# Side-chain replacements in a nanobody against a phage connector protein

The target is the phage gp6-like head-tail connector protein from Parvibacter caecicola.

Target sequence: MAAQLGELDAADIPDELLFDHFRIDPEYEEPASLDFARACRAAAYDHVREAYGIDEQTMSAHPSIAIAVLAVARDMFDNRDMEGRAHSNRTVEAVMSSFDFNLI

Starting nanobody, numbered sequentially along the chain: QVQLVESGGGLVQAGGSLRLSCAASESISSFPLLGWFRQAPGPEREFVATIARSSSEPYYRNSVKGRFTISRDNAKNTVYLQMNNMKPEDTAVYYCAAYRSGGRTVFELFWYWGQGTQVTVSS

Structure prediction before any mutation:
Amino acid sequence: MAAQLGELDAADIPDELLFDHFRIDPEYEEPASLDFARACRAAAYDHVREAYGIDEQTMSAHPSIAIAVLAVARDMFDNRDMEGRAHSNRTVEAVMSSFDFNLI
Amino acid sequence: QVQLVESGGGLVQAGGSLRLSCAASESISSFPLLGWFRQAPGPEREFVATIARSSSEPYYRNSVKGRFTISRDNAKNTVYLQMNNMKPEDTAVYYCAAYRSGGRTVFELFWYWGQGTQVTVSS
């Protein structure tokens, strides 16, 4: 098993990379938290795709988009206790600014 | 300010069913992620189910798969949790939650929570 950034597909981010990016250890983490991390991954994919108007082929063609998806997913996961507090995700902004997409 | 209001909680015997509703003050089609969490007596609020704006499939915590169904009605601005074959371990305060961009960019992200509705499953 070797997930390399150059081969990363936003539609198929492996659990190992997801948990590593979230800094959680699946051996010790509550099962419900692991399930939630996977839900965040799926929702983040949809969010990035819809917000930027990206087709599925393009989502998969650019590993940097997979990094943006991970950043959004981690934000969902980490910040659920920060109700109503605005914050920015500079990783998503930096990655996505290199593409000429229409924001919705 | 987004407001979420849960209803439908109550007392049910093991094996029974309840349907929770979460009414939103804004169009629910604008939220990338909607879901239900619950908090039993104890320290943590735990994930139950989510439904994404455009995803065809909801996500569930493993212990409720096949028993609970999350759905939404965009016309009524309401998210539902149908809970079947309920067990005593399902007893908790259930919270509706929504994740949304709060600004003009995808970079200003917020969670919103309802006040919770109590669900009690007696054996």
């Amino acid at each position: 098993m070797a997930a390399q950034l150059g081969e990363l597909d936003a539609a198929d981010i492996p659990d190992e990379l997801l948990f590593d990016h979230f800094r959680i250890d699946p051996e010790y983490e509550e099962p419900a938290s692991l399930d939630f991390a996977r839900a965040c991954r799926a929702a983040a994919y949809d969010h990035v795709r819809e917000a930027y108007g990206i087709d599925e082929q393009t989502m998969s063609a650019h590993p940097s988009i997979a990094i943006a998806v991970l950043a959004v997913a981690r934000d969902m996961f980490d910040n659920r206790d920060m109700e109503g507090r605005a914050h920015s995700n500079r990783t998503v902004e930096a990655v996505m600014s290199s593409f000429d997409f229409n924001l919705i | 300010q987004v407001q979420l209001v849960e209803s439908g909680g109550g007392l049910v015997q093991a094996g029974g069913s309840l349907r929770l509703s979460c009414a939103a003050s804004e169009s629910i089609s604008s939220f990338p992620l909607l879901g239900w969490f619950r908090q039993a007596p104890g320290p943590e609020r735990e994930f139950v189910a989510t439904i994404a704006r455009s995803s065809s499939e909801p996500y569930y915590r493993n212990s409720v798969k096949g028993r609970f169904t999350i759905s939404r009605d965009n016309a009524k601005n309401t998210v539902y949790l149908q809970m079947n074959n309920m067990k005593p371990e399902d007893t908790a305060v259930y919270y509706c939650a929504a994740y949304r961009s709060g600004g003009r960019t995808v970079f200003e992200l917020f969670w919103y929570w309802g006040q919770g509705t109590q669900v009690t499953v007696s054996s």

All structures and binding effects described here are computed rather than measured.

## 1. A52I/F107R

The A52I/F107R variant is predicted to leave the nanobody better able to bind, and becomes the working design. In CDR2, A52 only grazes target A43 and D46, whereas the larger I52 packs against helical target residues A42 and A43, plausibly filling a nonpolar gap. In CDR3, R107 keeps the contact with target E93 but gives up F107's packing on target V92 and backbone hydrogen bond with target N89. Neither replacement can be credited separately.

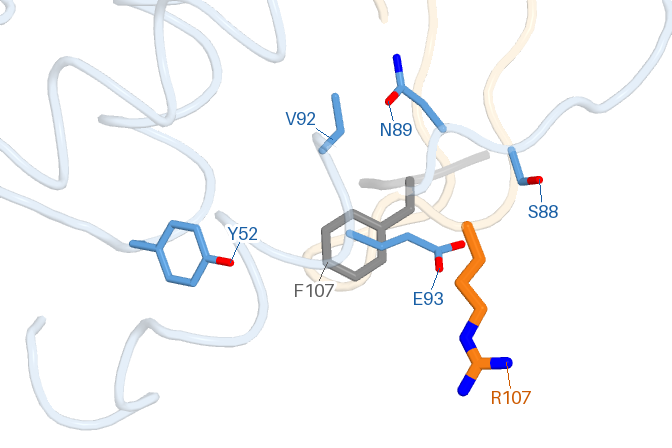
F107R near target N89, V92 and E93, with the old side chain gray, the new one orange and target residues blue. Throughout, dashed lines are the polar contacts of just the one model drawn; only those that persist from model to model count as bonds in the text.

## 2. P32Y/L109P

According to the structural model, P32Y/L109P increases binding, and both replacements are kept. In CDR1, P32 touches only target H47, while the broad ring of Y32 covers target D46, H47 and E50, a possible source of the gain. In CDR3, P109 still rests on target H87 but loses leucine's backbone hydrogen bonds to it and contact with target D75. Binder Y99 also switches its hydrogen bond from target D75 to H47.

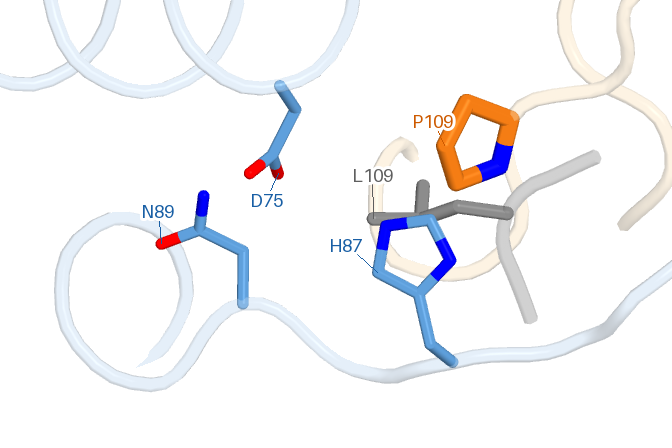
L109P beside target D75, H87 and N89.

## 3. R53K

Put simply, R53K is expected to make the binder stick about as tightly as before, so R53 stays. Both side chains form a salt bridge from CDR2 to target E50, suggesting that either positive group serves.

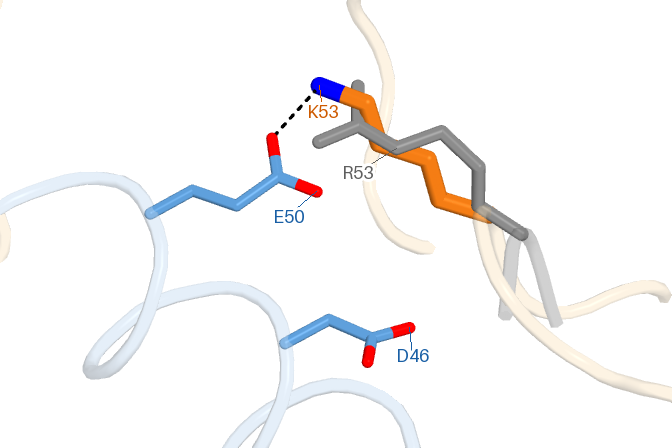
R53K beside target D46 and E50.

## 4. Y99F

The Y99F variant's predicted engagement with the target fades sharply, and Y99 is retained. Phenylalanine at this CDR3 position still packs against target M76 but loses both the hydrogen bond and the packing with target H47. Since only a hydroxyl is removed, that group probably helps anchor the loop, whose contacts with target A86 and H87 also disappear.

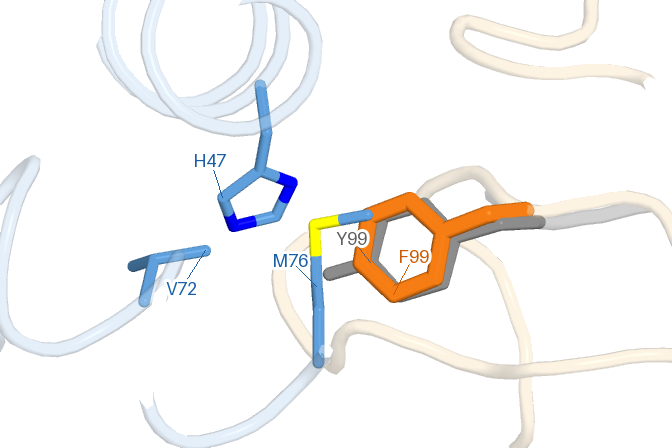
Y99F among target H47, V72 and M76.

## 5. T50K

The T50K variant is predicted to be far less able to bind, and is discarded. T50 in CDR2 lightly touches target A39; with lysine, no reliable complex emerges. A long, charged side chain may not fit against this small nonpolar helix residue.

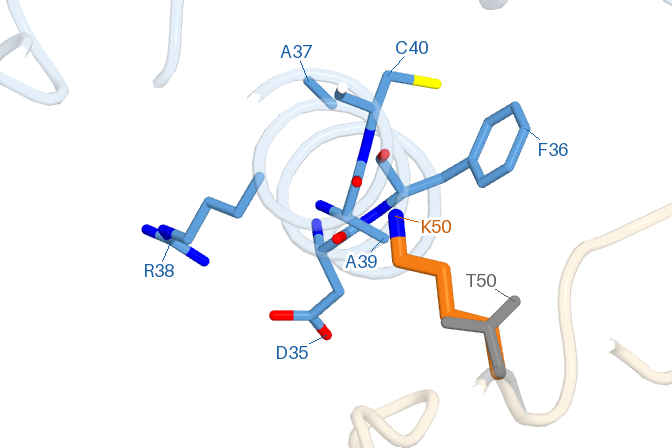
T50K laid onto the earlier design's pose, beside target D35 to C40.

## 6. S101P/F110K

In the structural model, S101P/F110K decreases binding, and neither CDR3 replacement is kept. P101 packs on target H47, which serine only brushes. K110 trades phenylalanine's contact with target G84 for a salt bridge to target D75 and a hydrogen bond to the target H87 backbone. These gains may be outweighed by lost packing elsewhere, including that of binder Y99 on target H47.

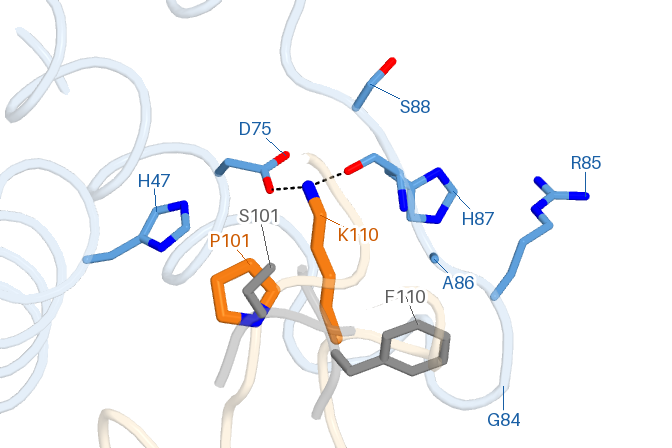
S101P and F110K with target H47, D75 and G84 to S88.

## 7. E108N

E108N is expected to make the binder stick more tightly, and enters the working design. E108 in CDR3 lies against target A86, whereas N108 has no lasting target contact, so the contacts do not explain the gain. Removing a negative charge may help against a target that is acidic overall.

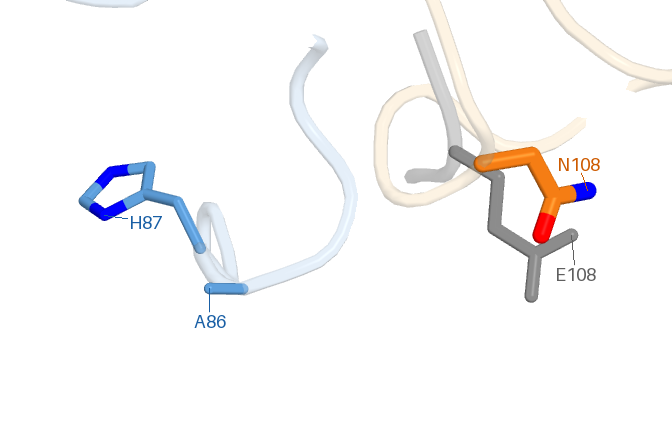
E108N near target A86 and H87.

## 8. Y32R/Y99M/V106T

The Y32R/Y99M/V106T variant's modelled engagement falls steeply, and it is dropped. No dependable bound arrangement is found. In the working design all three binder residues meet target H47, and V106 in CDR3 also touches nonpolar target V72 and V92. Losing two rings and making valine polar probably disrupts this cluster, though the effects cannot be separated.

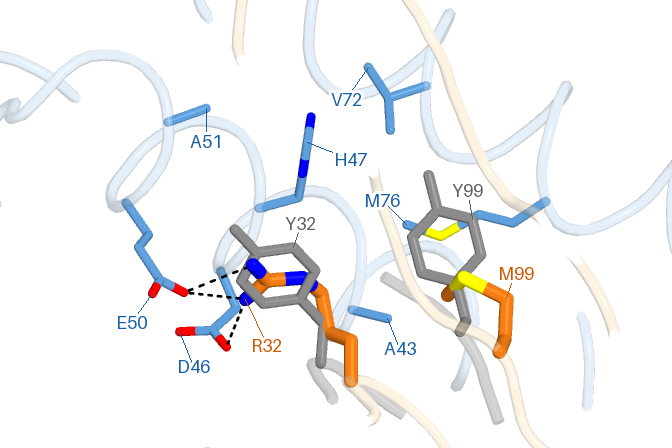
Y32R and Y99M with target D46, H47, E50, V72 and M76.

## 9. R100G/S101P

The R100G/S101P variant is computed to be much less able to bind, and is not adopted. Neither arginine nor glycine at CDR3 position 100 holds a target contact, and P101 loses serine's packing on target H47. The binder shifts, and its Y99 also parts from target H47. Glycine loosens a backbone and proline restricts it, so altered loop shape is a plausible cause.

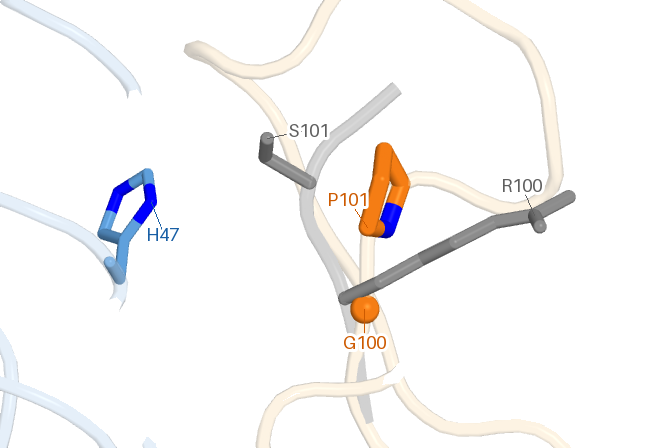
R100G and S101P near target H47.

## 10. L33G/Y59Q/T105K

According to the model, L33G/Y59Q/T105K greatly decreases binding, so the working design stands. The variant cannot be placed reliably on the target. Beforehand, L33 in CDR1 sits on target A43, Y59 in CDR2 covers target R38, A39 and A42, and T105 in CDR3 skims target E93. Stripping large side chains from the alanine-rich helix face may account for the loss, although lysine could contribute.

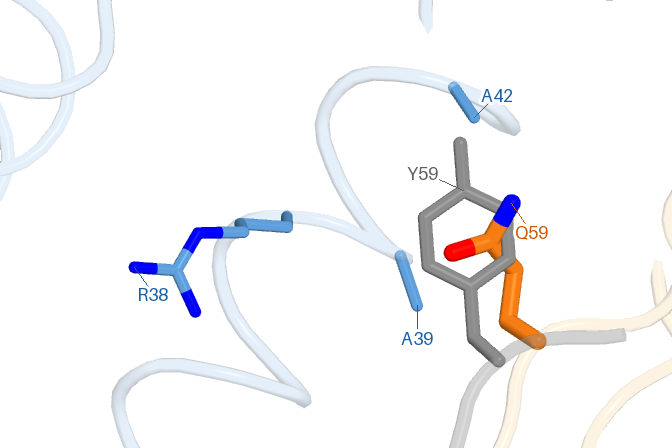
Y59Q beside target R38, A39 and A42.

## 11. Y99V/P109W/W111D

Put simply, Y99V/P109W/W111D is predicted to make the binder stick far less tightly, and is rejected. These CDR3 changes yield no trustworthy complex. W111 ordinarily packs against target F36, M76 and R80 and hydrogen bonds to the target M76 backbone, a role that a small, charged aspartate seems unsuited to. Valine also lacks Y99's hydroxyl, and W109 adds bulk where proline just reaches target R85.

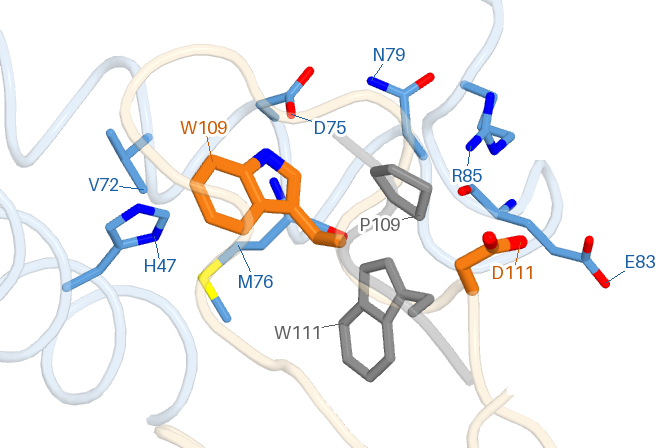
P109W and W111D laid onto the earlier design's pose, near target D75, M76, N79, E83 and R85.

## 12. Y99L/V106Y

The Y99L/V106Y variant's engagement is predicted to weaken greatly, and it is set aside. L99 keeps contact with target M76 but not H47. Y106 lies on target A86, away from the target H47, V72 and V92 patch that valine occupies, and the binder shifts. The ring may be too large for that site, though losing Y99's hydroxyl could suffice.

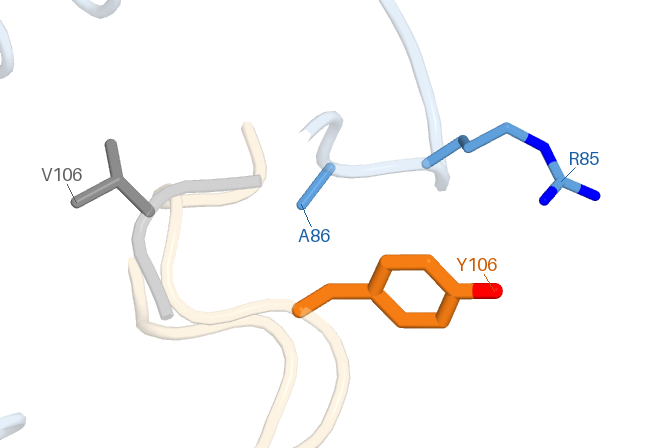
V106Y near target R85 and A86, with the old binder laid onto the new pose.

## 13. Y32F/P109I

The Y32F/P109I variant is expected to leave the nanobody far less able to bind, and is not carried forward. Like tyrosine, F32 covers target D46, H47 and E50. Where P109 only grazes target R85, I109 packs on target D75 and H87 and forms a backbone hydrogen bond with the latter. The contacts do not explain the loss.

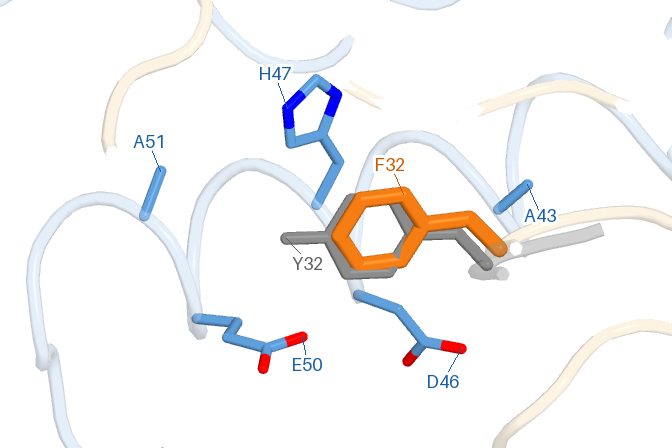
Y32F beside target D46, H47 and E50.

## 14. Y59S/F110L

According to the structural model, Y59S/F110L sharply decreases binding, and is discarded. Serine loses Y59's packing across target R38, A39 and A42, and binder N62 loses its hydrogen bond to target D35. At position 110, faint contacts with target H47, D75 and G84 give way to a faint one with target R85. The missing tyrosine is the more visible change, but either replacement may be responsible.

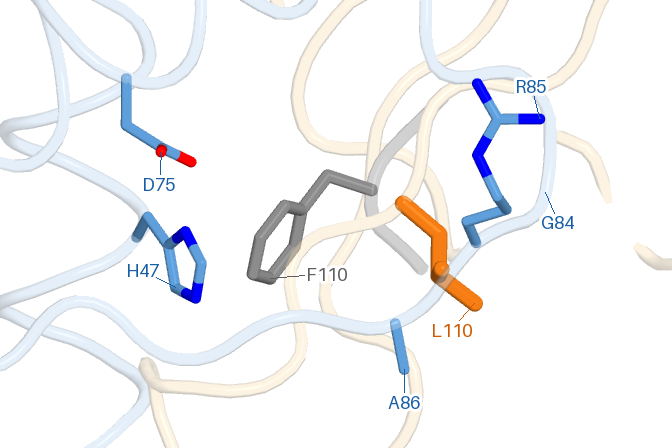
F110L with target H47, D75 and G84 to A86.

## 15. F110S

F110S is predicted to make the binder stick much less tightly, and is not kept. Serine merely brushes target R85 in place of phenylalanine's light contacts, and binder S101 no longer packs on target H47. Such small changes explain little, and an indirect effect on CDR3 is possible.

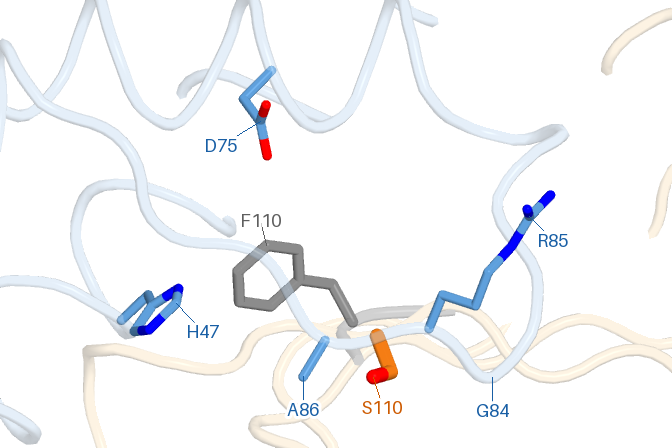
F110S with target H47, D75 and G84 to A86.

## 16. S56G/G103P/F110A

The S56G/G103P/F110A variant's predicted engagement intensifies, and all three replacements are kept. CDR2 position 56 has no stable target contact before or after, P103 in CDR3 loses glycine's slight touch on target A51, and A110 skims target R85, A86 and H87. Elsewhere, binder L33, F37 and I52 gain packing on target F36, R80 and D46, respectively, and Y99's hydrogen bond returns from target H47 to D75. The benefit may come from this resettling and cannot be assigned to one replacement.

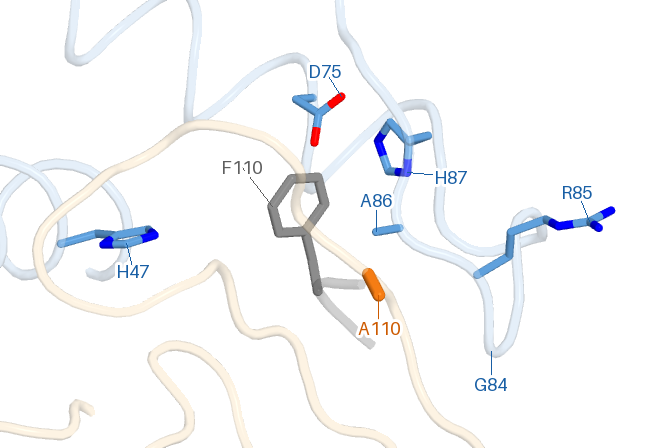
F110A with target H47, D75 and G84 to H87.

## The resulting design and the target's preferences

Variant 16 is the best design overall, with far better predicted binding than the start. It carries P32Y/A52I/S56G/G103P/F107R/E108N/L109P/F110A.

Final sequence: QVQLVESGGGLVQAGGSLRLSCAASESISSFYLLGWFRQAPGPEREFVATIIRSSGEPYYRNSVKGRFTISRDNAKNTVYLQMNNMKPEDTAVYYCAAYRSGPRTVRNPAWYWGQGTQVTVSS

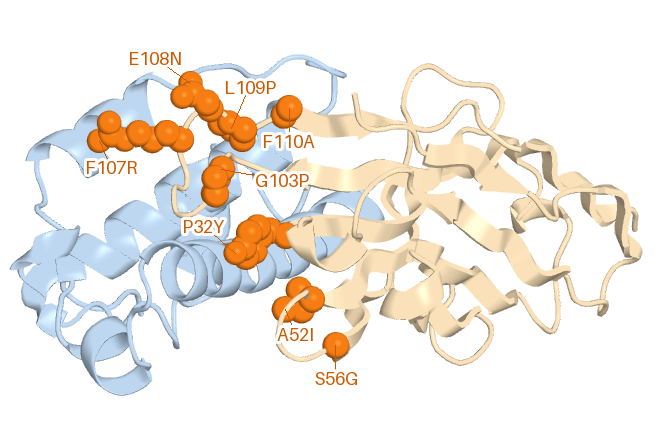
The final complex, with the target pale blue, the binder pale orange and side chains that differ from the start as orange spheres.

The predictions favor large nonpolar or aromatic side chains along the target helix from F36 to E50. Binder L33, I52 and Y59 cover its alanines, framework F37 and F47 meet target F36, and Y32 spans target D46, H47 and E50. Arginine or lysine at binder position 53 pairs with target E50.

In CDR3, the clearest preference is tyrosine at 99, which packs on target M76 and offers a hydroxyl to target H47 or D75. The modelled interface also rests on compact V106 among target V48, Y52, V72 and M96, on W111 and framework W113 around target R80, and on a salt bridge from R107 to target E93, although none is tested alone. Asparagine is favored over glutamate at 108.

The predictions disfavor lysine at binder position 50, loss of the hydroxyl at 99 and serine at 110, even though alanine at 110 is accepted alongside other changes. Combinations that replace Y32 or Y59, or put proline at 101, also fare poorly and are best avoided.